# Designing an antibody Fv against prolyl 3-hydroxylase 1

The target is chicken prolyl 3-hydroxylase 1 (P3H1): SHLVCRTAIDEKQEGRSDNSHEVHVDNCILNAEALVCVKEPPAYTFRDYSAILYLNGDFEGGAFYFTELDAKTQTAEVQPQCGRAVGFSSGSENPHGVKAVTKGQRCAIALWFTL

The starting Fv, numbered sequentially along each chain, is: VH: QVQLQQSGPRLVRPSQTLSLTCAISGDSVSSNYYAWSWIRQSPSRGLEWLGRTYYRSKWYNDYAVSVKSRITVNPDTSRNQFTLQLNSVTPEDTALYYCAREWFEYMAFDIWGQGTLVTVSS VL: QSALTQPASVSGSPGQSITISCTGTSSDIGSFSFVSWYQQHPDKAPKVLLYEVGVEPSGVSSRFSGSKSGNTASLTISGLQAEDQADYHCSSITSSKTYVFGGGTKLTVL

All structures and binding outcomes here are computed predictions, not measurements.

## 1. Light Val53 to Asn

Problem: Which direction does predicted binding move when light Val53, in CDR-L2, changes to Asn?

Solution: Sharply downward, so the starting design stays. Light Val53 rests against target Glu22, and the Asn variant cannot be placed reliably on the target. Asn is similar in size but polar, which suggests that this spot needs a nonpolar surface against the glutamate's carbon chain.

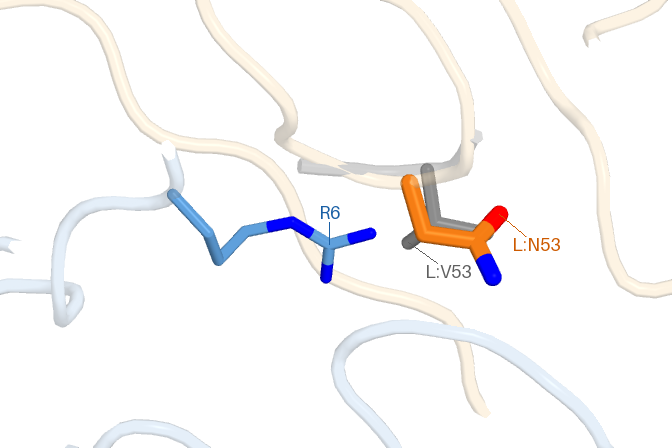
Light Val53 (gray) to Asn (orange) is shown near target Arg6 (blue), with the old binder laid onto the new pose. Dashes in these pictures mark polar contacts in a single prediction; only those that persist from model to model count as bonds in the text.

## 2. Light Val55 to Tyr

Problem: Is the binder improved by changing light Val55 to Tyr in CDR-L2?

Solution: It appears not; predicted binding probably worsens, and Val stays. Light Val55 lies against target His21. A large aromatic ring may be hard to fit there, but the variant's modelled position is too uncertain to confirm this.

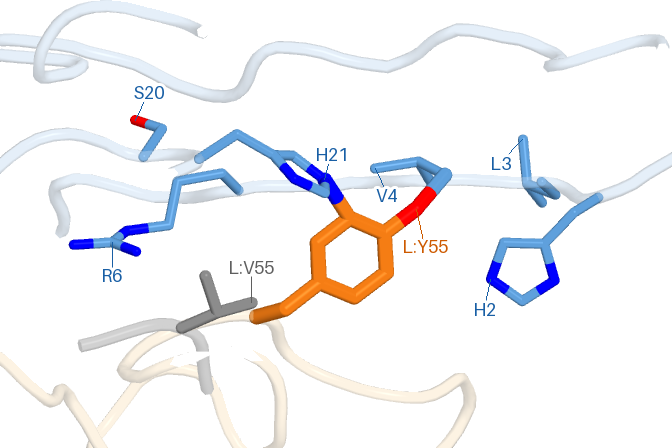
Light Val55 to Tyr is shown with target residues including Arg6, Ser20 and His21.

## 3. Light Val55 to Leu

Problem: Rate light Val55 to Leu: helps, hurts, or neutral?

Solution: It helps slightly in the prediction, and this becomes the best design so far. Leu touches target His21 just as Val does. Its extra carbon may give a snugger fit without the bulk of Tyr.

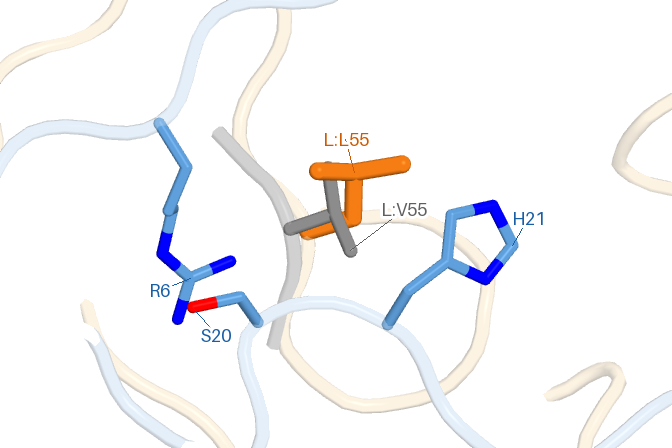
Light Val55 to Leu is shown with target Arg6, Ser20 and His21.

## 4. Heavy Arg56 to Leu and light Phe32 to Ile

Problem: Is a variant combining heavy Arg56 to Leu (CDR-H2) and light Phe32 to Ile (CDR-L1) worth pursuing for binding?

Solution: No, it is predicted to bind far worse than the best design so far and is dropped. Heavy Arg56 hydrogen-bonds to the backbone of target Pro42 and Ala43 and touches target Phe46, while light Phe32 covers target Ile29, Leu30 and Asn31. A Leu side chain cannot make those bonds, and Ile lacks a broad ring. The variant yields no trustworthy complex, and either change could be responsible.

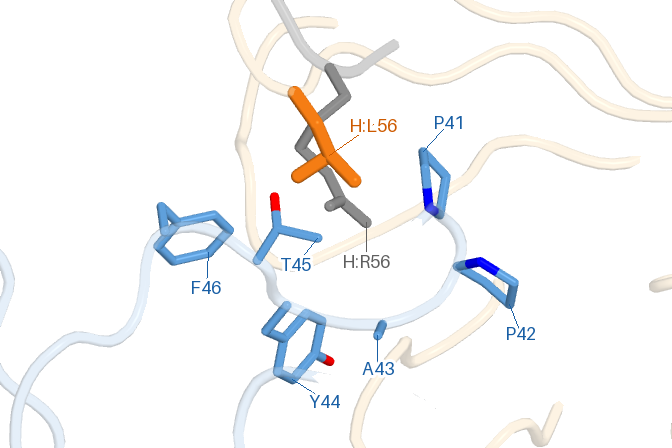
Heavy Arg56 to Leu is shown beside the target loop from Pro41 to Phe46.

## 5. Heavy Arg52 to Val

Problem: True or false: heavy Arg52 to Val, in CDR-H2, would boost predicted affinity for the target.

Solution: False; predicted affinity falls steeply, and Arg stays. Heavy Arg52 only grazes target Pro42, yet with Val no dependable binding arrangement emerges. So faint a contact does not explain the loss.

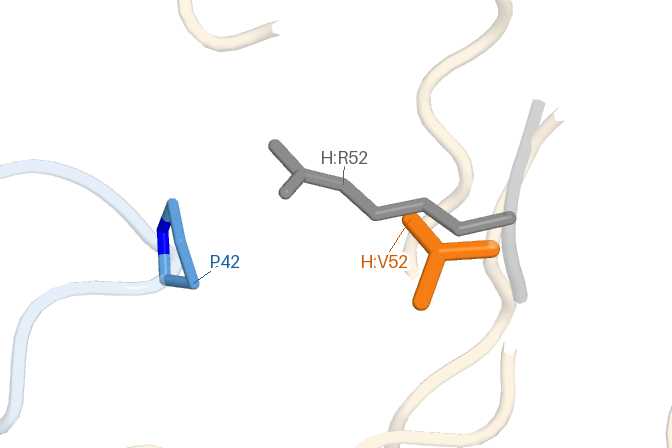
Heavy Arg52 to Val is shown with target Pro42.

## 6. Heavy Arg52 to Gln

Problem: Is heavy Arg52 to Gln predicted to strengthen or weaken binding?

Solution: It is predicted to weaken it greatly, so Arg stays again. Gln is longer and more polar than Val but also leaves the binder's placement in doubt. Arg may use its charge or reach to organize the surrounding binder loops, which neither replacement could imitate.

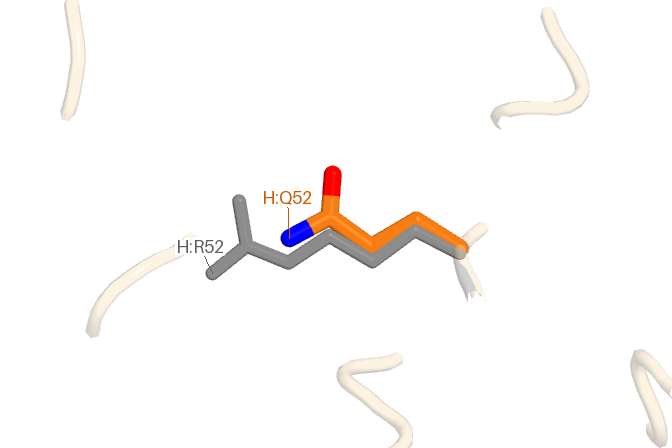
Heavy Arg52 to Gln is shown with the old binder laid onto the new pose and no target residue near enough to draw.

## 7. Heavy Glu105 to Met

Problem: Which direction does predicted binding move with heavy Glu105 to Met, in CDR-H3?

Solution: Far downward, and the change is discarded. Heavy Glu105 forms a salt bridge with target Arg47, leans on target Tyr44 and makes a backbone hydrogen bond to that tyrosine. Met offers similar length without charge, and its complex cannot be modelled with confidence. Loss of the charge pair is a likely cause.

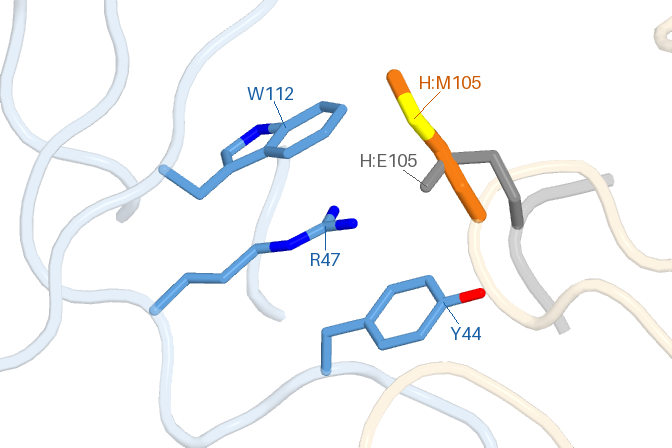
Heavy Glu105 to Met is shown with target Tyr44, Arg47 and Trp112.

## 8. Light Phe32 to Glu

Problem: Is the binder improved by light Phe32 to Glu, in CDR-L1?

Solution: It appears not; predicted binding is far worse, so Phe stays. The ring lies across target Ile29, Leu30 and Asn31, a largely nonpolar stretch of strand. The variant's contacts are uncertain, but burying a carboxylate on that surface would probably be costly.

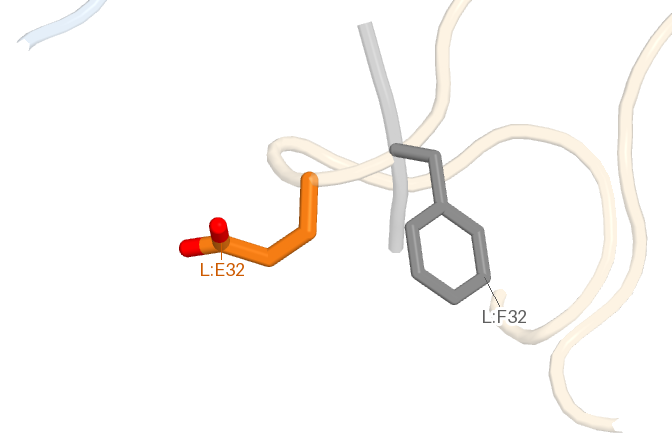
Light Phe32 to Glu is shown with the old binder laid onto the new pose and no target residue within drawing distance.

## 9. Heavy Phe104 to Pro and light Ser31 to Gly

Problem: Rate heavy Phe104 to Pro (CDR-H3) together with light Ser31 to Gly (CDR-L1): helps, hurts, or neutral?

Solution: The pair helps predicted binding greatly, and both changes are carried forward. Heavy Pro104 keeps Phe's contacts with target Pro42 and Tyr44. Light Gly31 gives up Ser's hydrogen bond to target Asn31 but retains the backbone-to-backbone bond with target Ala32.

Elsewhere, heavy Arg52 settles against target Pro42 and light Ser26 against target Glu33, while heavy Arg56 loses its bond to target Ala43 and its contact with target Phe46. Pro may stiffen one loop and Gly may let the other relax, but neither can be credited alone.

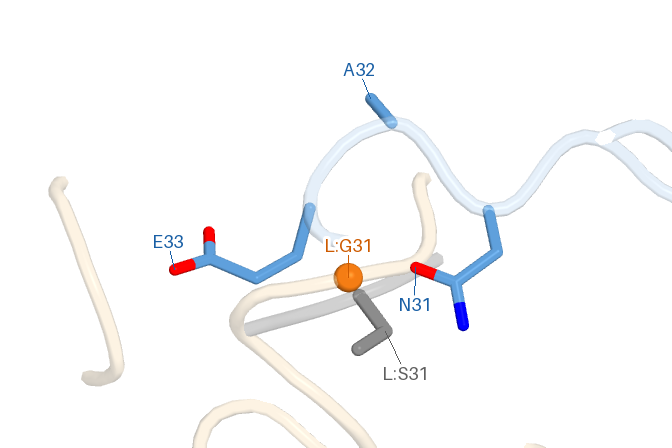
Light Ser31 to Gly is shown with target Asn31, Ala32 and Glu33.

## 10. Light Glu56 to Asn

Problem: Is light Glu56 to Asn, in CDR-L2, worth pursuing for binding?

Solution: Not for binding; the prediction is about the same, so Glu stays. Light Glu56 has a hydrogen bond to target Gln13 and a salt bridge with target Arg16, whereas Asn only hydrogen-bonds to that arginine. Light Ser26 also parts from target Glu33. These interactions seem to matter little, or the new bond compensates.

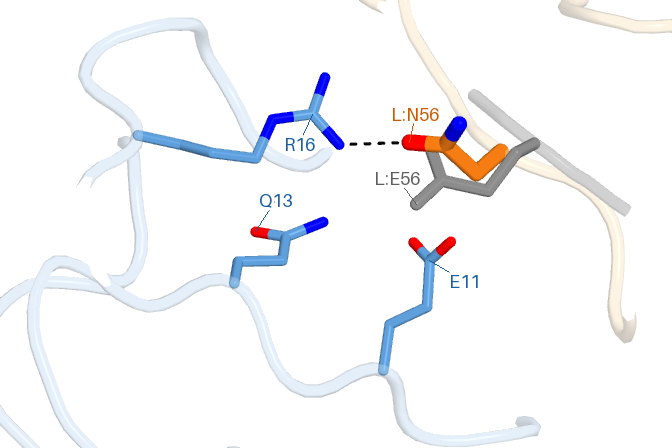
Light Glu56 to Asn is shown with target Glu11, Gln13 and Arg16.

## 11. Heavy Glu105 to Ser and light Gly31 to Ser

Problem: True or false: heavy Glu105 to Ser, combined with light Gly31 to Ser, would boost predicted affinity.

Solution: False; computed affinity drops a long way, and neither change is kept. Ser at heavy 105 cannot form the salt bridge with target Arg47 and offers less surface to target Tyr44. The light change restores the starting residue where the backbone bonds to target Ala32. No reliable structure results. The earlier Met variant casts suspicion on losing Glu, though the two effects are not separated here.

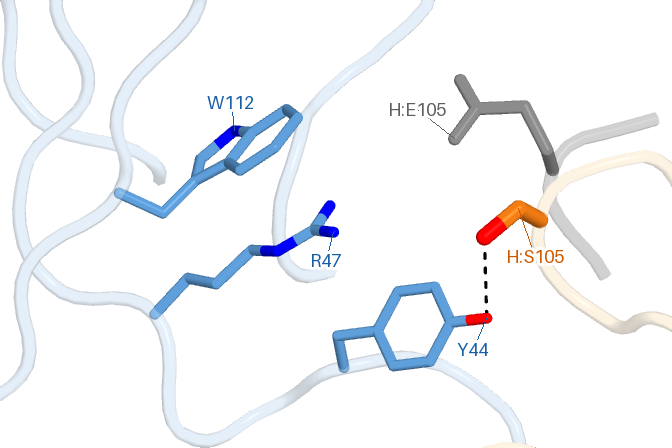
Heavy Glu105 to Ser is shown with target Tyr44, Arg47 and Trp112.

## 12. Heavy Glu105 to Trp

Problem: Is heavy Glu105 to Trp predicted to strengthen or weaken binding?

Solution: It is predicted to weaken it severely, so Glu stays. Trp spreads over target His24, Asp26, Tyr44, Arg47 and Trp112, but the salt bridge disappears and the binder shifts. Heavy Tyr106 and light Phe34 now reach target His21, while heavy Arg52 leaves target Pro42 and heavy Pro104 leaves target Tyr44. Extra packing apparently cannot replace the negative charge that Met, Ser and Trp all lack.

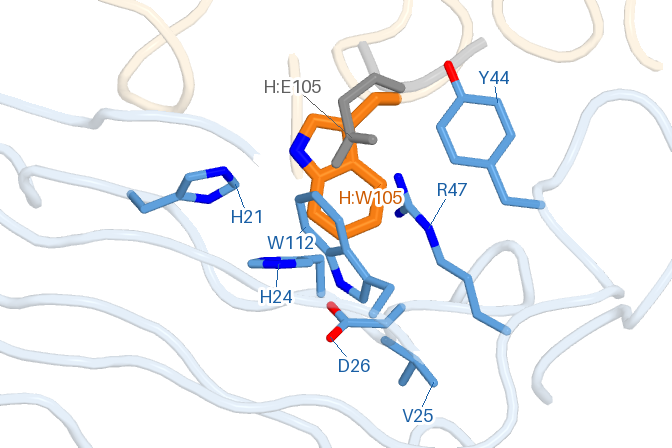
Heavy Glu105 to Trp is shown with target residues including His24, Asp26, Tyr44, Arg47 and Trp112.

## 13. Heavy Met107 to Trp

Problem: Which direction does predicted binding move with heavy Met107 to Trp, in CDR-H3?

Solution: Upward, making this the best design so far. Met touches only target Ile29, while Trp also reaches target Pro42 and Ala43. Its broad ring probably fills the space between these nonpolar residues better. Heavy Arg56 gains packing against target Pro42 and light Glu52 against target His21, although light Glu56 loses its salt bridge with target Arg16.

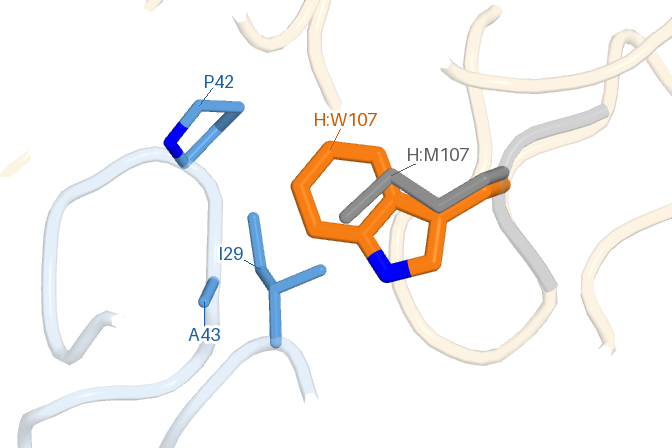
Heavy Met107 to Trp is shown with target Ile29, Pro42 and Ala43.

## 14. Heavy Arg56 to Leu and heavy Trp107 to Ile

Problem: Is the binder improved by heavy Arg56 to Leu together with heavy Trp107 to Ile?

Solution: It appears not; predicted binding is far worse, and both changes are dropped. Heavy Leu56 touches target Pro41 and Pro42 but lacks Arg's hydrogen bond to the latter's backbone. Heavy Ile107 makes no lasting contact where Trp spans target Ile29, Pro42 and Ala43.

Hydrogen bonds from heavy Tyr54 to target Pro41 and from light Glu52 to target His21 also vanish. New contacts, such as light Phe34 against target Ile29, seem not to compensate. Either change, or both, may cause the drop.

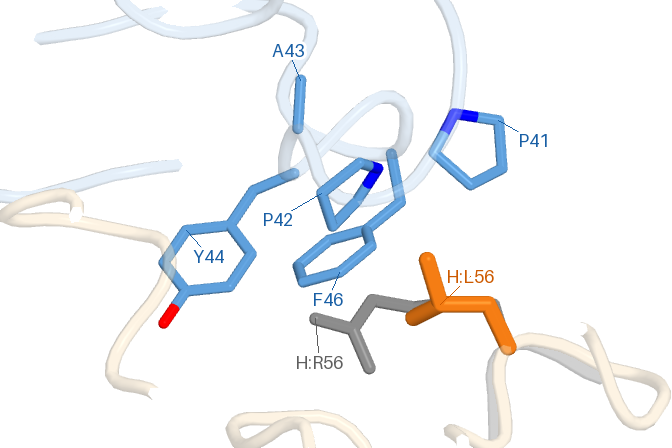
Heavy Arg56 to Leu is shown with target Pro41, Pro42, Ala43, Tyr44 and Phe46.

## What the predictions favor

Variant 13 is the best overall and is predicted to bind far better than the start. It carries heavy Phe104 to Pro, heavy Met107 to Trp, light Ser31 to Gly and light Val55 to Leu.

Its sequence is: VH: QVQLQQSGPRLVRPSQTLSLTCAISGDSVSSNYYAWSWIRQSPSRGLEWLGRTYYRSKWYNDYAVSVKSRITVNPDTSRNQFTLQLNSVTPEDTALYYCAREWPEYWAFDIWGQGTLVTVSS VL: QSALTQPASVSGSPGQSITISCTGTSSDIGGFSFVSWYQQHPDKAPKVLLYEVGLEPSGVSSRFSGSKSGNTASLTISGLQAEDQADYHCSSITSSKTYVFGGGTKLTVL

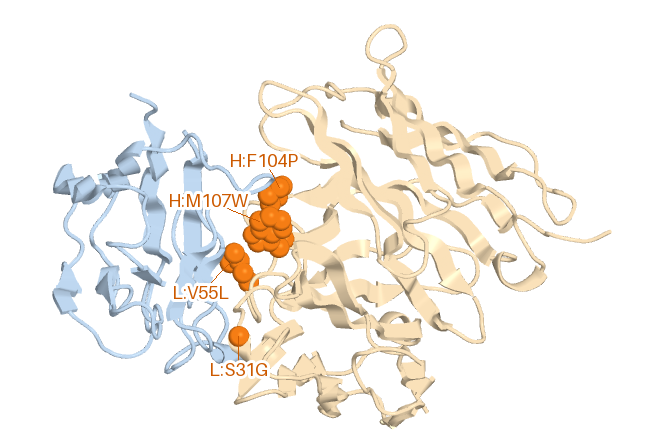
The final complex is shown with the target pale blue, the binder pale orange and the side chains that differ from the start as orange spheres.

The predictions favor a binder that grips the target loop from Glu40 to Arg47. Heavy Tyr33, Tyr54, Tyr60 and Pro104 set rings against it, and heavy Arg56 bonds to its backbone. Opposite charges hold its ends, with light Lys97 at target Glu40 and heavy Glu105 at target Arg47. A large aromatic at heavy 107 links this loop to target Ile29.

On the light chain, they favor Phe at 32 over the target strand, a compact nonpolar residue at 53 and, slightly, Leu at 55. Light Gly31 and heavy Pro104 are supported only as a pair, and light 56 accepts Glu or Asn.

The predictions argue against removing the charge at heavy 105, replacing heavy Arg52, or placing Asn at light 53, Glu at light 32 and probably Tyr at light 55. Leu at heavy 56 and Ile at heavy 107 or light 32 also call for caution, though each appears only alongside another change.